Biochemist: The target is immunity protein 50 of a Streptomyces polymorphic toxin system, possibly just one domain: MDVLTDMAQTGGVGVLKPGASLDGVSDVLGPAAEADYFPQARPSWPRTFRYGDIRLEVCRCRLIHRVALSTWTESVEIPTTSAGVTESVSPTTTFAQLRDAFDLAGVGWELDPELDSATQFTVVVDREPVLVRFTFHCEAGSFAVGRSGATLHSAISRDDAHMCP

The starting design is a 63-residue minibinder: QFKSEMVRNDFVDALHKRKRIVQNPSLSEEEKEKRVEKVLKAFKKFYPDYYEDILEVYEEYIR

Structure prediction before any mutation:
């Protein structure tokens, strides 16, 4: 829960935030792994980098404009302040748990029905200029019946105000 | 090959997590096998149509 509340409040995980420079975070955490796993993808910008299980999208200015965390496994590895060292946390969360934690912390959130699918719905925290999305998975069917027990699938923050030269 | 960007991203995330587990020198081979099995089981739950594809991972993503 602490990681998810941090993302909602700051848009990131520790120093990994939209608007931070890749070079600046590399001074703290060490070099990022560049994650181009498909041979058909040609090198271009934005590029994907990783620290532990955190995915970063980096623009050609070398600024982070998206921070993504997949939470559908039972544990995720988050970078520590020691370069090259990660720690394992369990971000397993239901919608009811996340809602209650955000309400207690005073985090403003909304459902965004435009992001609904048959099995997913999205909680949005808008912290201008950063938008944070928490996507939940539930059984196919009506969300009106089953939202409280839906489990977090991913958390993604994005800075839409960034302008690359 | 993929139906959406979300499926692609989760497929890549699963490959990355398996690679990190396999390459972790602090884990025994038994512990590596247990952790990889958990990742693949979770992926199969959400993406059964892509389960056989992820089992056919290029060796370069493991090394």

Where do they meet?

Structural biologist: The target offers Arg50, Arg55, Ser70, Gln120, His137 and His153 on strands, and Tyr37, Phe38, Asp53 and Trp72 on loops. The binder's first helix makes most of the contacts, and its second covers Trp72. All structures and effects on binding here are computed, not measured.

Biochemist: Take the starting design as the reference. Does changing its arginine 20 to glutamine and tyrosine 61 to phenylalanine compromise recognition?

Structural biologist: No, predicted recognition is about the same. Gln20, in the first helix, trades a salt bridge with the target's Glu77 for a hydrogen bond to Asp53. Phe61, in the third, still lies against the target's Tyr37. The reference stays.

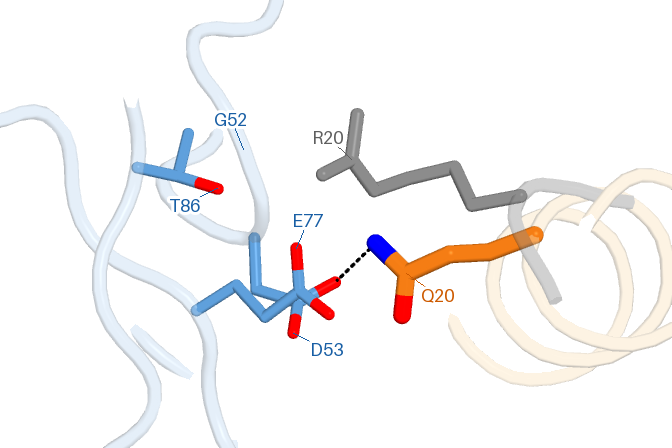
Arginine 20 to glutamine near target Asp53 and Glu77, with the old side chain gray, the new orange and target residues blue. Dashes in these pictures mark polar contacts in a single prediction; the discussion ignores those that don't recur across predictions.

Biochemist: Tell me what lysine 17 to leucine, arginine 20 to glutamine and valine 39 to leucine do to affinity.

Structural biologist: They lower predicted affinity, and the model cannot place the binder reliably. Leucine cannot form Lys17's salt bridge with the target's Asp53, a plausible cost, though the substitutions aren't separated.

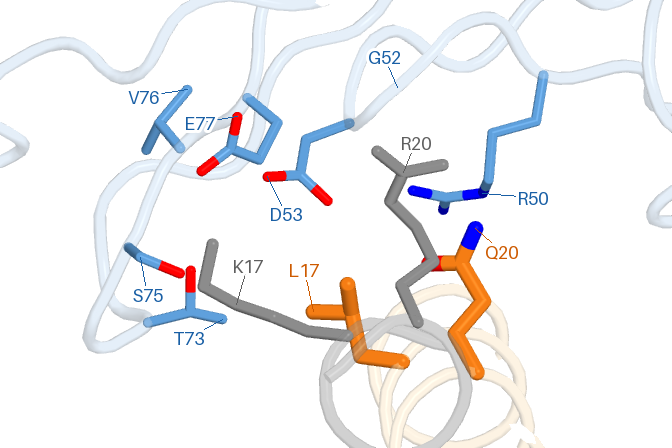
Lysine 17 to leucine and arginine 20 to glutamine near target Asp53, Thr73 and Glu77.

Biochemist: Does glutamate 60 to phenylalanine improve recognition?

Structural biologist: No, it is predicted to be comparable. Glu60, in the third helix, has no lasting target contact, and the variant's placement is too uncertain to interpret.

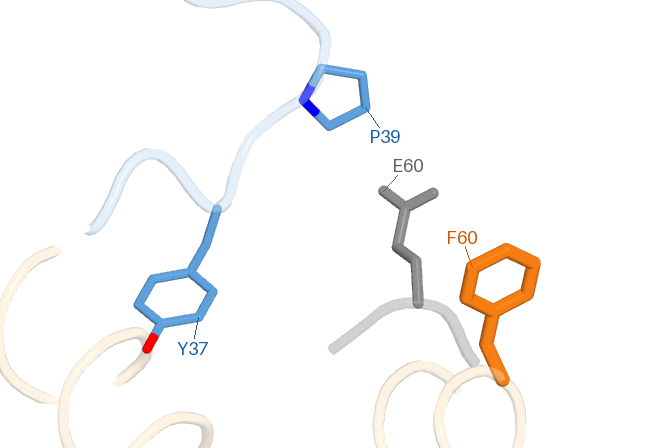
Glutamate 60 to phenylalanine near target Tyr37 and Pro39, with the variant overlaid on the earlier design's pose.

Biochemist: Does aspartate 13 to glutamate, with glutamate 60 to alanine, favour binding or disfavour it?

Structural biologist: Neither, the prediction suggests. The longer acid keeps the salt bridges to the target's Arg50 and Arg55, though it approaches the like-charged Asp53. Ala60 stays out of contact.

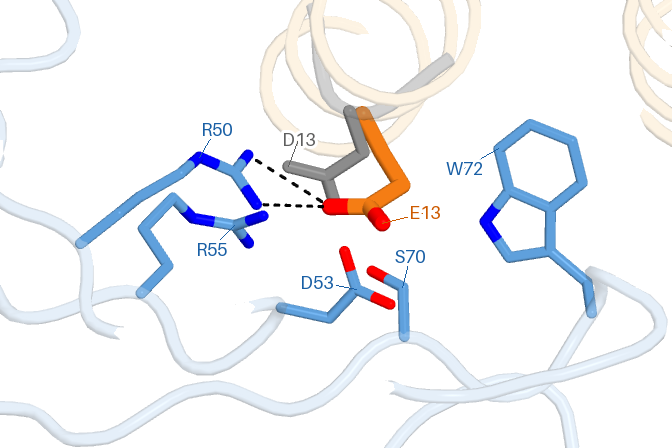
Aspartate 13 to glutamate near target Arg50, Asp53 and Arg55.

Biochemist: What would you expect phenylalanine 43 to glycine and tyrosine 61 to glutamine to do to binding strength?

Structural biologist: Probably weaken it, with no dependable predicted arrangement. The lost rings rested on the target's Trp72 and Tyr37, respectively, and glycine may also loosen the second helix. Either substitution could be responsible.

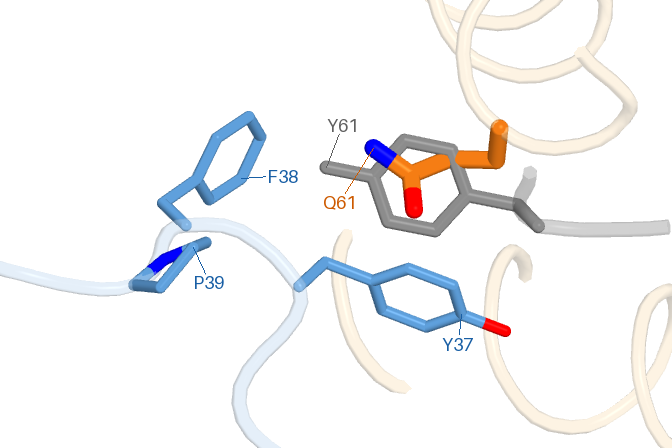
Tyrosine 61 to glutamine near target Tyr37 and Phe38.

Biochemist: Is the variant with valine 12 to asparagine and tyrosine 61 to phenylalanine worse at binding than the reference?

Structural biologist: No, they're predicted to be comparable. Asn12 keeps valine's contact with the target's Tyr37 and Phe38 and adds a hydrogen bond to Tyr37's backbone, while Phe61 loses steady contact.

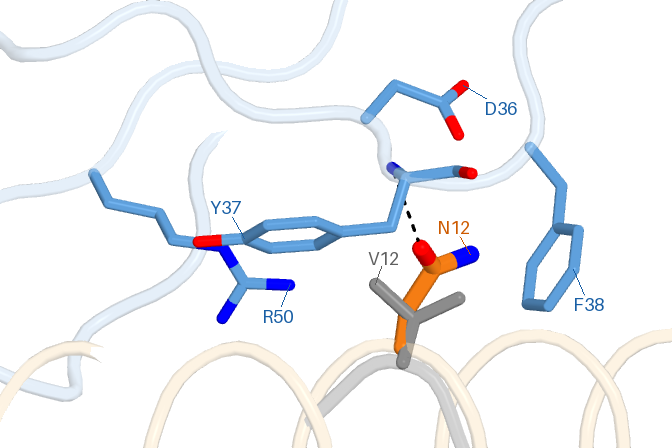
Valine 12 to asparagine near target Tyr37 and Phe38.

Biochemist: Does alanine 42 to methionine, with tyrosine 58 to phenylalanine, compromise recognition?

Structural biologist: No, modelled recognition holds. Met42 extends from the target's Trp72 to Thr73, but the binder loses packing on Phe38, perhaps offsetting that. Position 58 makes no consistent contact either way.

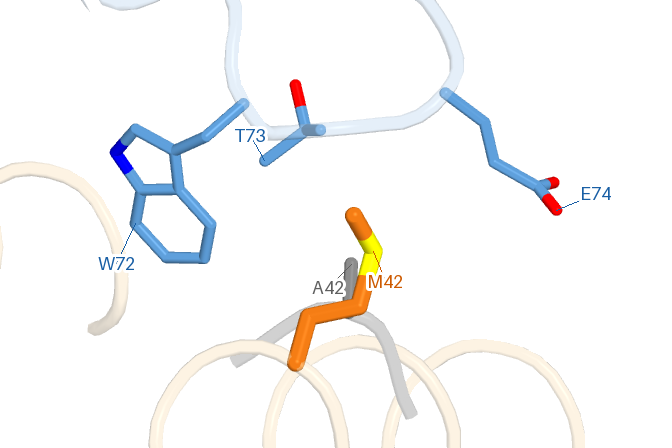
Alanine 42 to methionine near target Trp72 and Thr73.

Biochemist: What do phenylalanine 2 to tryptophan and phenylalanine 46 to leucine do to affinity?

Structural biologist: They leave predicted affinity about level. Trp2, in the opening loop, loses contact with the target's Phe38. Leu46, in the second helix, covers the target's Trp72, His137 and His153 as phenylalanine did.

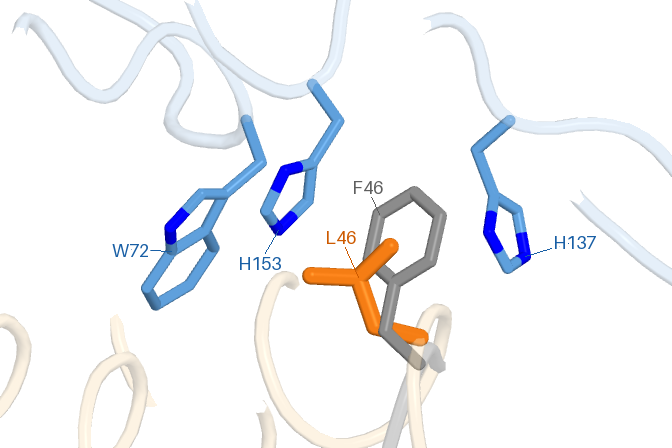
Phenylalanine 46 to leucine near target Trp72, His137 and His153.

Biochemist: Do phenylalanine 2 to arginine and arginine 20 to alanine improve recognition?

Structural biologist: No, the prediction hardly moves. Arg2 touches the target's Leu115 instead of Phe38, and Ala20 gives up the Glu77 salt bridge. Neither original side chain looks essential.

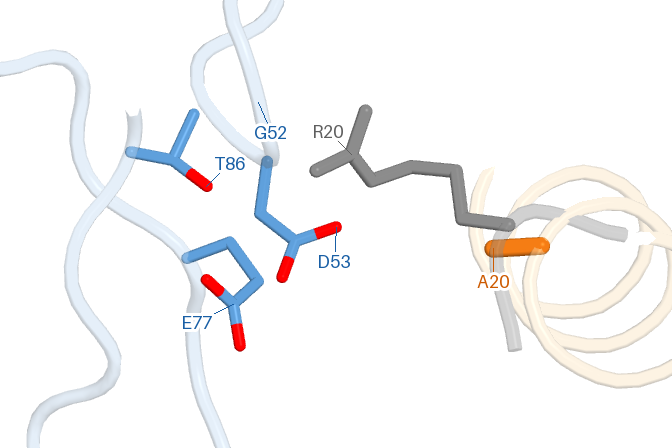
Arginine 20 to alanine near target Gly52, Glu77 and Thr86.

Biochemist: Do methionine 6 to glutamine and tyrosine 47 to arginine favour binding or disfavour it?

Structural biologist: They favour it in the prediction, and this variant becomes the reference. Methionine only leaned on the target's Gln120, whereas Gln6, in the first helix, hydrogen-bonds to it and contacts His153. Arg47, in a loop, loses tyrosine's hydrogen bond to His153 and merely grazes the target. Glutamine's amide may suit this polar patch, but the pair shares the credit.

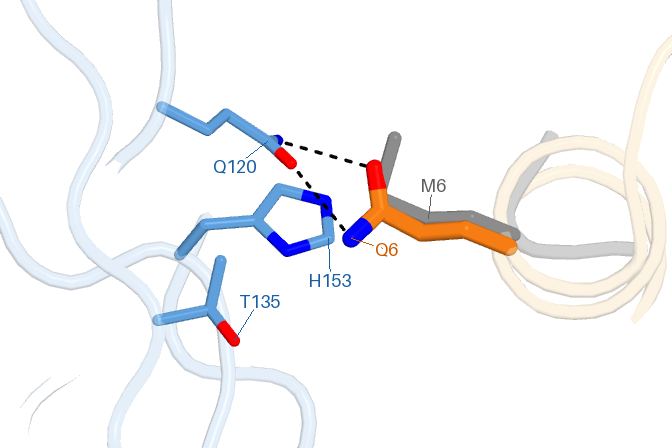
Methionine 6 to glutamine near target Gln120 and His153.

Biochemist: What would you expect from phenylalanine 11 to leucine, lysine 38 to glutamate and alanine 42 to threonine?

Structural biologist: Probably weaker binding, with no trustworthy modelled placement. The original residues met the target's Phe38, Glu74 and Trp72, respectively. A ring disappears, a salt bridge's charge reverses and a branched side chain enters a helix, so the cause is unresolved.

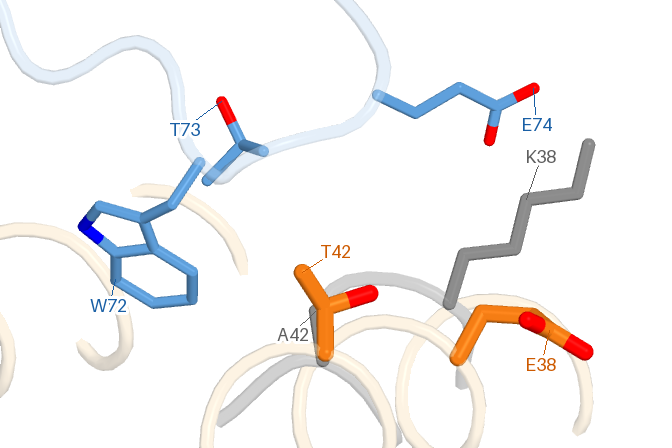
Alanine 42 to threonine and lysine 38 to glutamate near target Trp72 and Glu74.

Biochemist: Is the variant with leucine 15 to isoleucine and lysine 19 to arginine worse at binding?

Structural biologist: No, it's predicted to match the reference. Both first-helix substitutions preserve side-chain character and contact with the target's Tyr37.

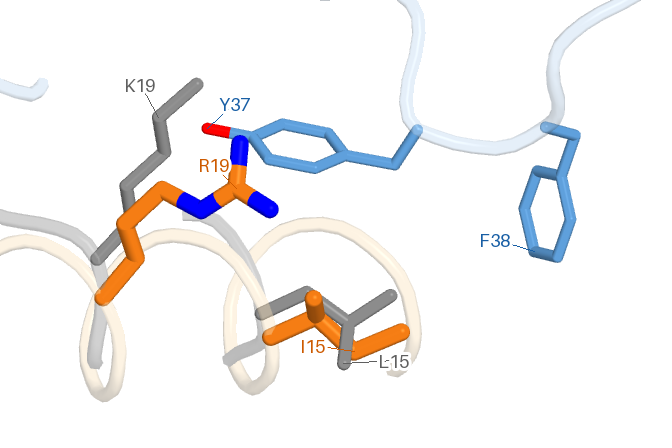
Leucine 15 to isoleucine and lysine 19 to arginine near target Tyr37.

Biochemist: Do leucine 15 to valine and arginine 20 to asparagine compromise recognition?

Structural biologist: No, predicted recognition is similar. Val15 still reaches the target's Tyr37. Asn20 only brushes Gly52 and Asp53, so the Glu77 salt bridge again seems dispensable.

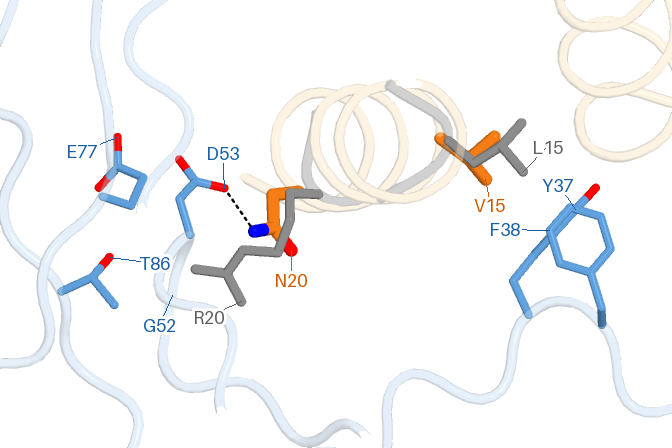
Arginine 20 to asparagine and leucine 15 to valine near target Tyr37, Asp53 and Glu77.

Biochemist: Tell me what phenylalanine 46 to leucine does to affinity on its own.

Structural biologist: It raises predicted affinity, giving a new reference. Here phenylalanine touches the target's Trp72 and His137, while leucine also reaches His153, as does the binder's Asp10. The smaller, flexible side chain may fit more snugly. Earlier, Trp2 or the different background may have hidden that benefit.

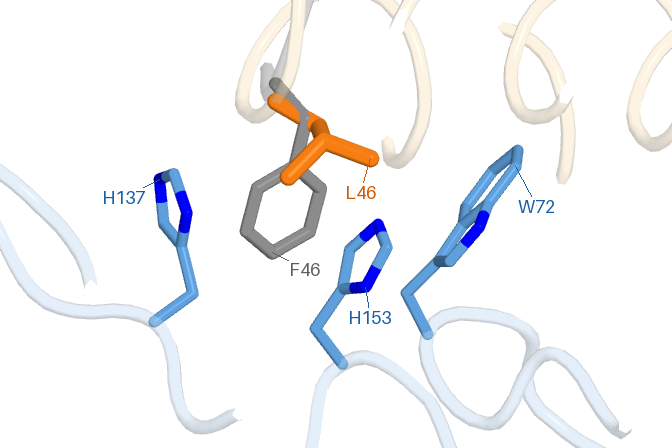
Phenylalanine 46 to leucine near target Trp72, His137 and His153.

Biochemist: Does glutamine 6 to leucine improve recognition?

Structural biologist: No, predicted recognition worsens greatly. Leucine loses the hydrogen bond to the target's Gln120 and the contact with His153, and the binder's Asp10 lets go of Trp72. Unbranched methionine did reach Gln120, so shape and reach probably matter alongside polarity.

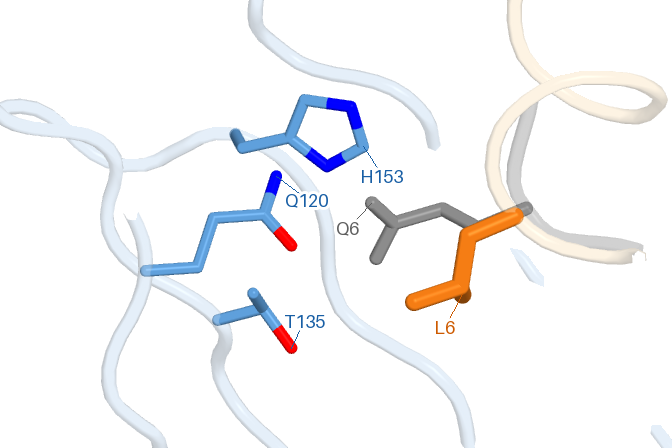
Glutamine 6 to leucine near target Gln120 and His153.

Biochemist: Do valine 12 to phenylalanine and lysine 38 to glutamate favour binding or disfavour it?

Structural biologist: They are predicted to favour it, and both enter the reference. Phe12 spreads over the target's Asp36, Tyr37 and Phe38, plausibly a good match for that aromatic loop. The binder's Glu38 replaces a salt bridge to the target's Glu74 with like charges side by side. I suspect the ring drives the gain, but no variant isolates it.

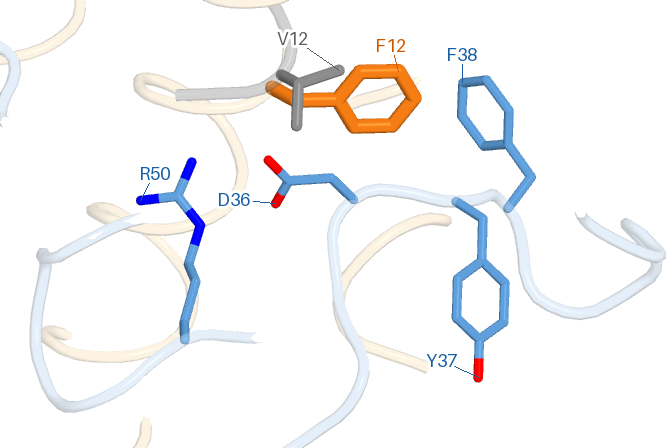
Valine 12 to phenylalanine near target Asp36, Tyr37 and Phe38.

Biochemist: What would you expect from valine 7 to alanine, alanine 14 to glycine and lysine 17 to arginine?

Structural biologist: Probably stronger binding, by the prediction, so all three carry forward. Arg17 keeps the salt bridge to the target's Asp53 and swaps a hydrogen bond to Ser75's backbone for bonds to Ser70's backbone and Thr73. Its broad guanidinium group may suit these clustered acceptors. Positions 7 and 14 have little or no target contact, but could contribute indirectly.

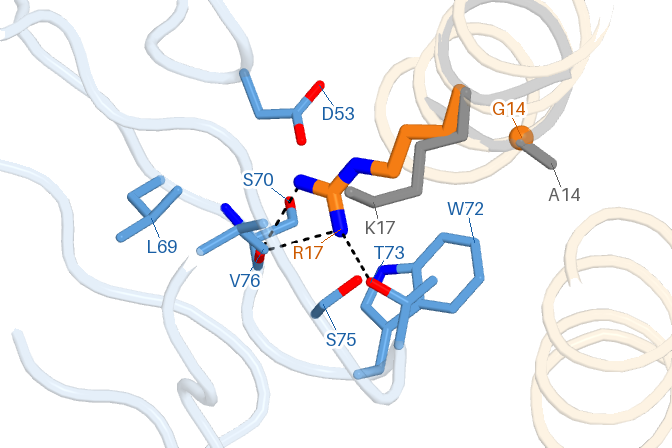
Lysine 17 to arginine and alanine 14 to glycine near target Asp53, Ser70, Trp72 and Thr73.

Biochemist: Is the aspartate 10 to serine variant worse at binding than the reference?

Structural biologist: Yes, it is predicted to be far worse. Asp10 hydrogen-bonds to the target's Trp72 and His153, while the shorter, uncharged serine scarcely reaches Trp72. The binder's Gln6 also loses Gln120 and His153, suggesting that these first-helix neighbours support each other.

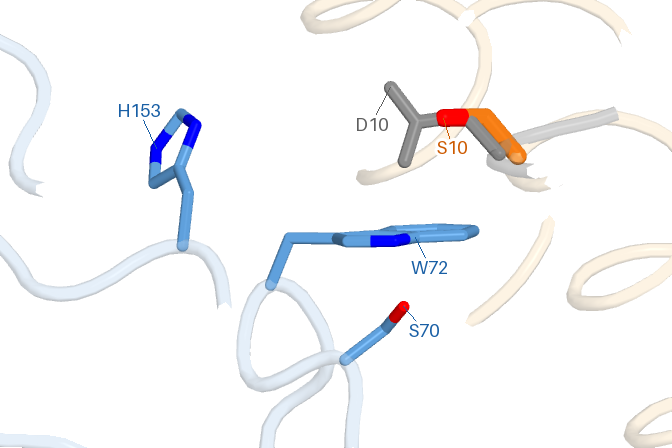
Aspartate 10 to serine near target Ser70, Trp72 and His153.

Biochemist: Which design comes out best?

Structural biologist: The reference carrying Gln6, Ala7, Phe12, Gly14, Arg17, Glu38, Leu46 and Arg47. Its interface is confidently modelled, and its predicted binding is far better than the starting design's: QFKSEQARNDFFDGLHRRKRIVQNPSLSEEEKEKRVEEVLKAFKKLRPDYYEDILEVYEEYIR

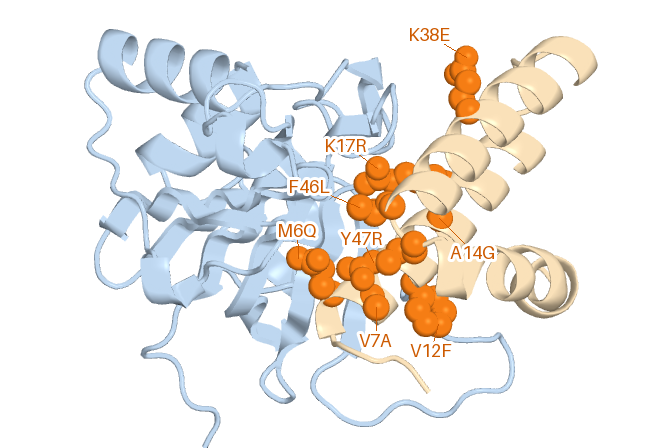
The final complex, with the target pale blue, the binder pale orange and side chains that differ from the start as orange spheres.

Biochemist: So what does this target want from a binder?

Structural biologist: The predictions favour a first helix with glutamine at 6 and aspartate at 10, hydrogen-bonding to the target's Gln120, Trp72 and His153. They favour leucine at 46, with Ala42 and Phe43 also lying against Trp72. An acid of either length at 13 pairs with the target's Arg50 and Arg55. Phenylalanine at 12 against the aromatic loop and arginine at 17 facing Asp53 look useful, though each arrives with other substitutions. Binder positions 2 and 20 seem permissive.

The clearest things to avoid are leucine at 6 and serine at 10. Leucine at 17 and glycine at 43 are suspect, but appear only in combinations.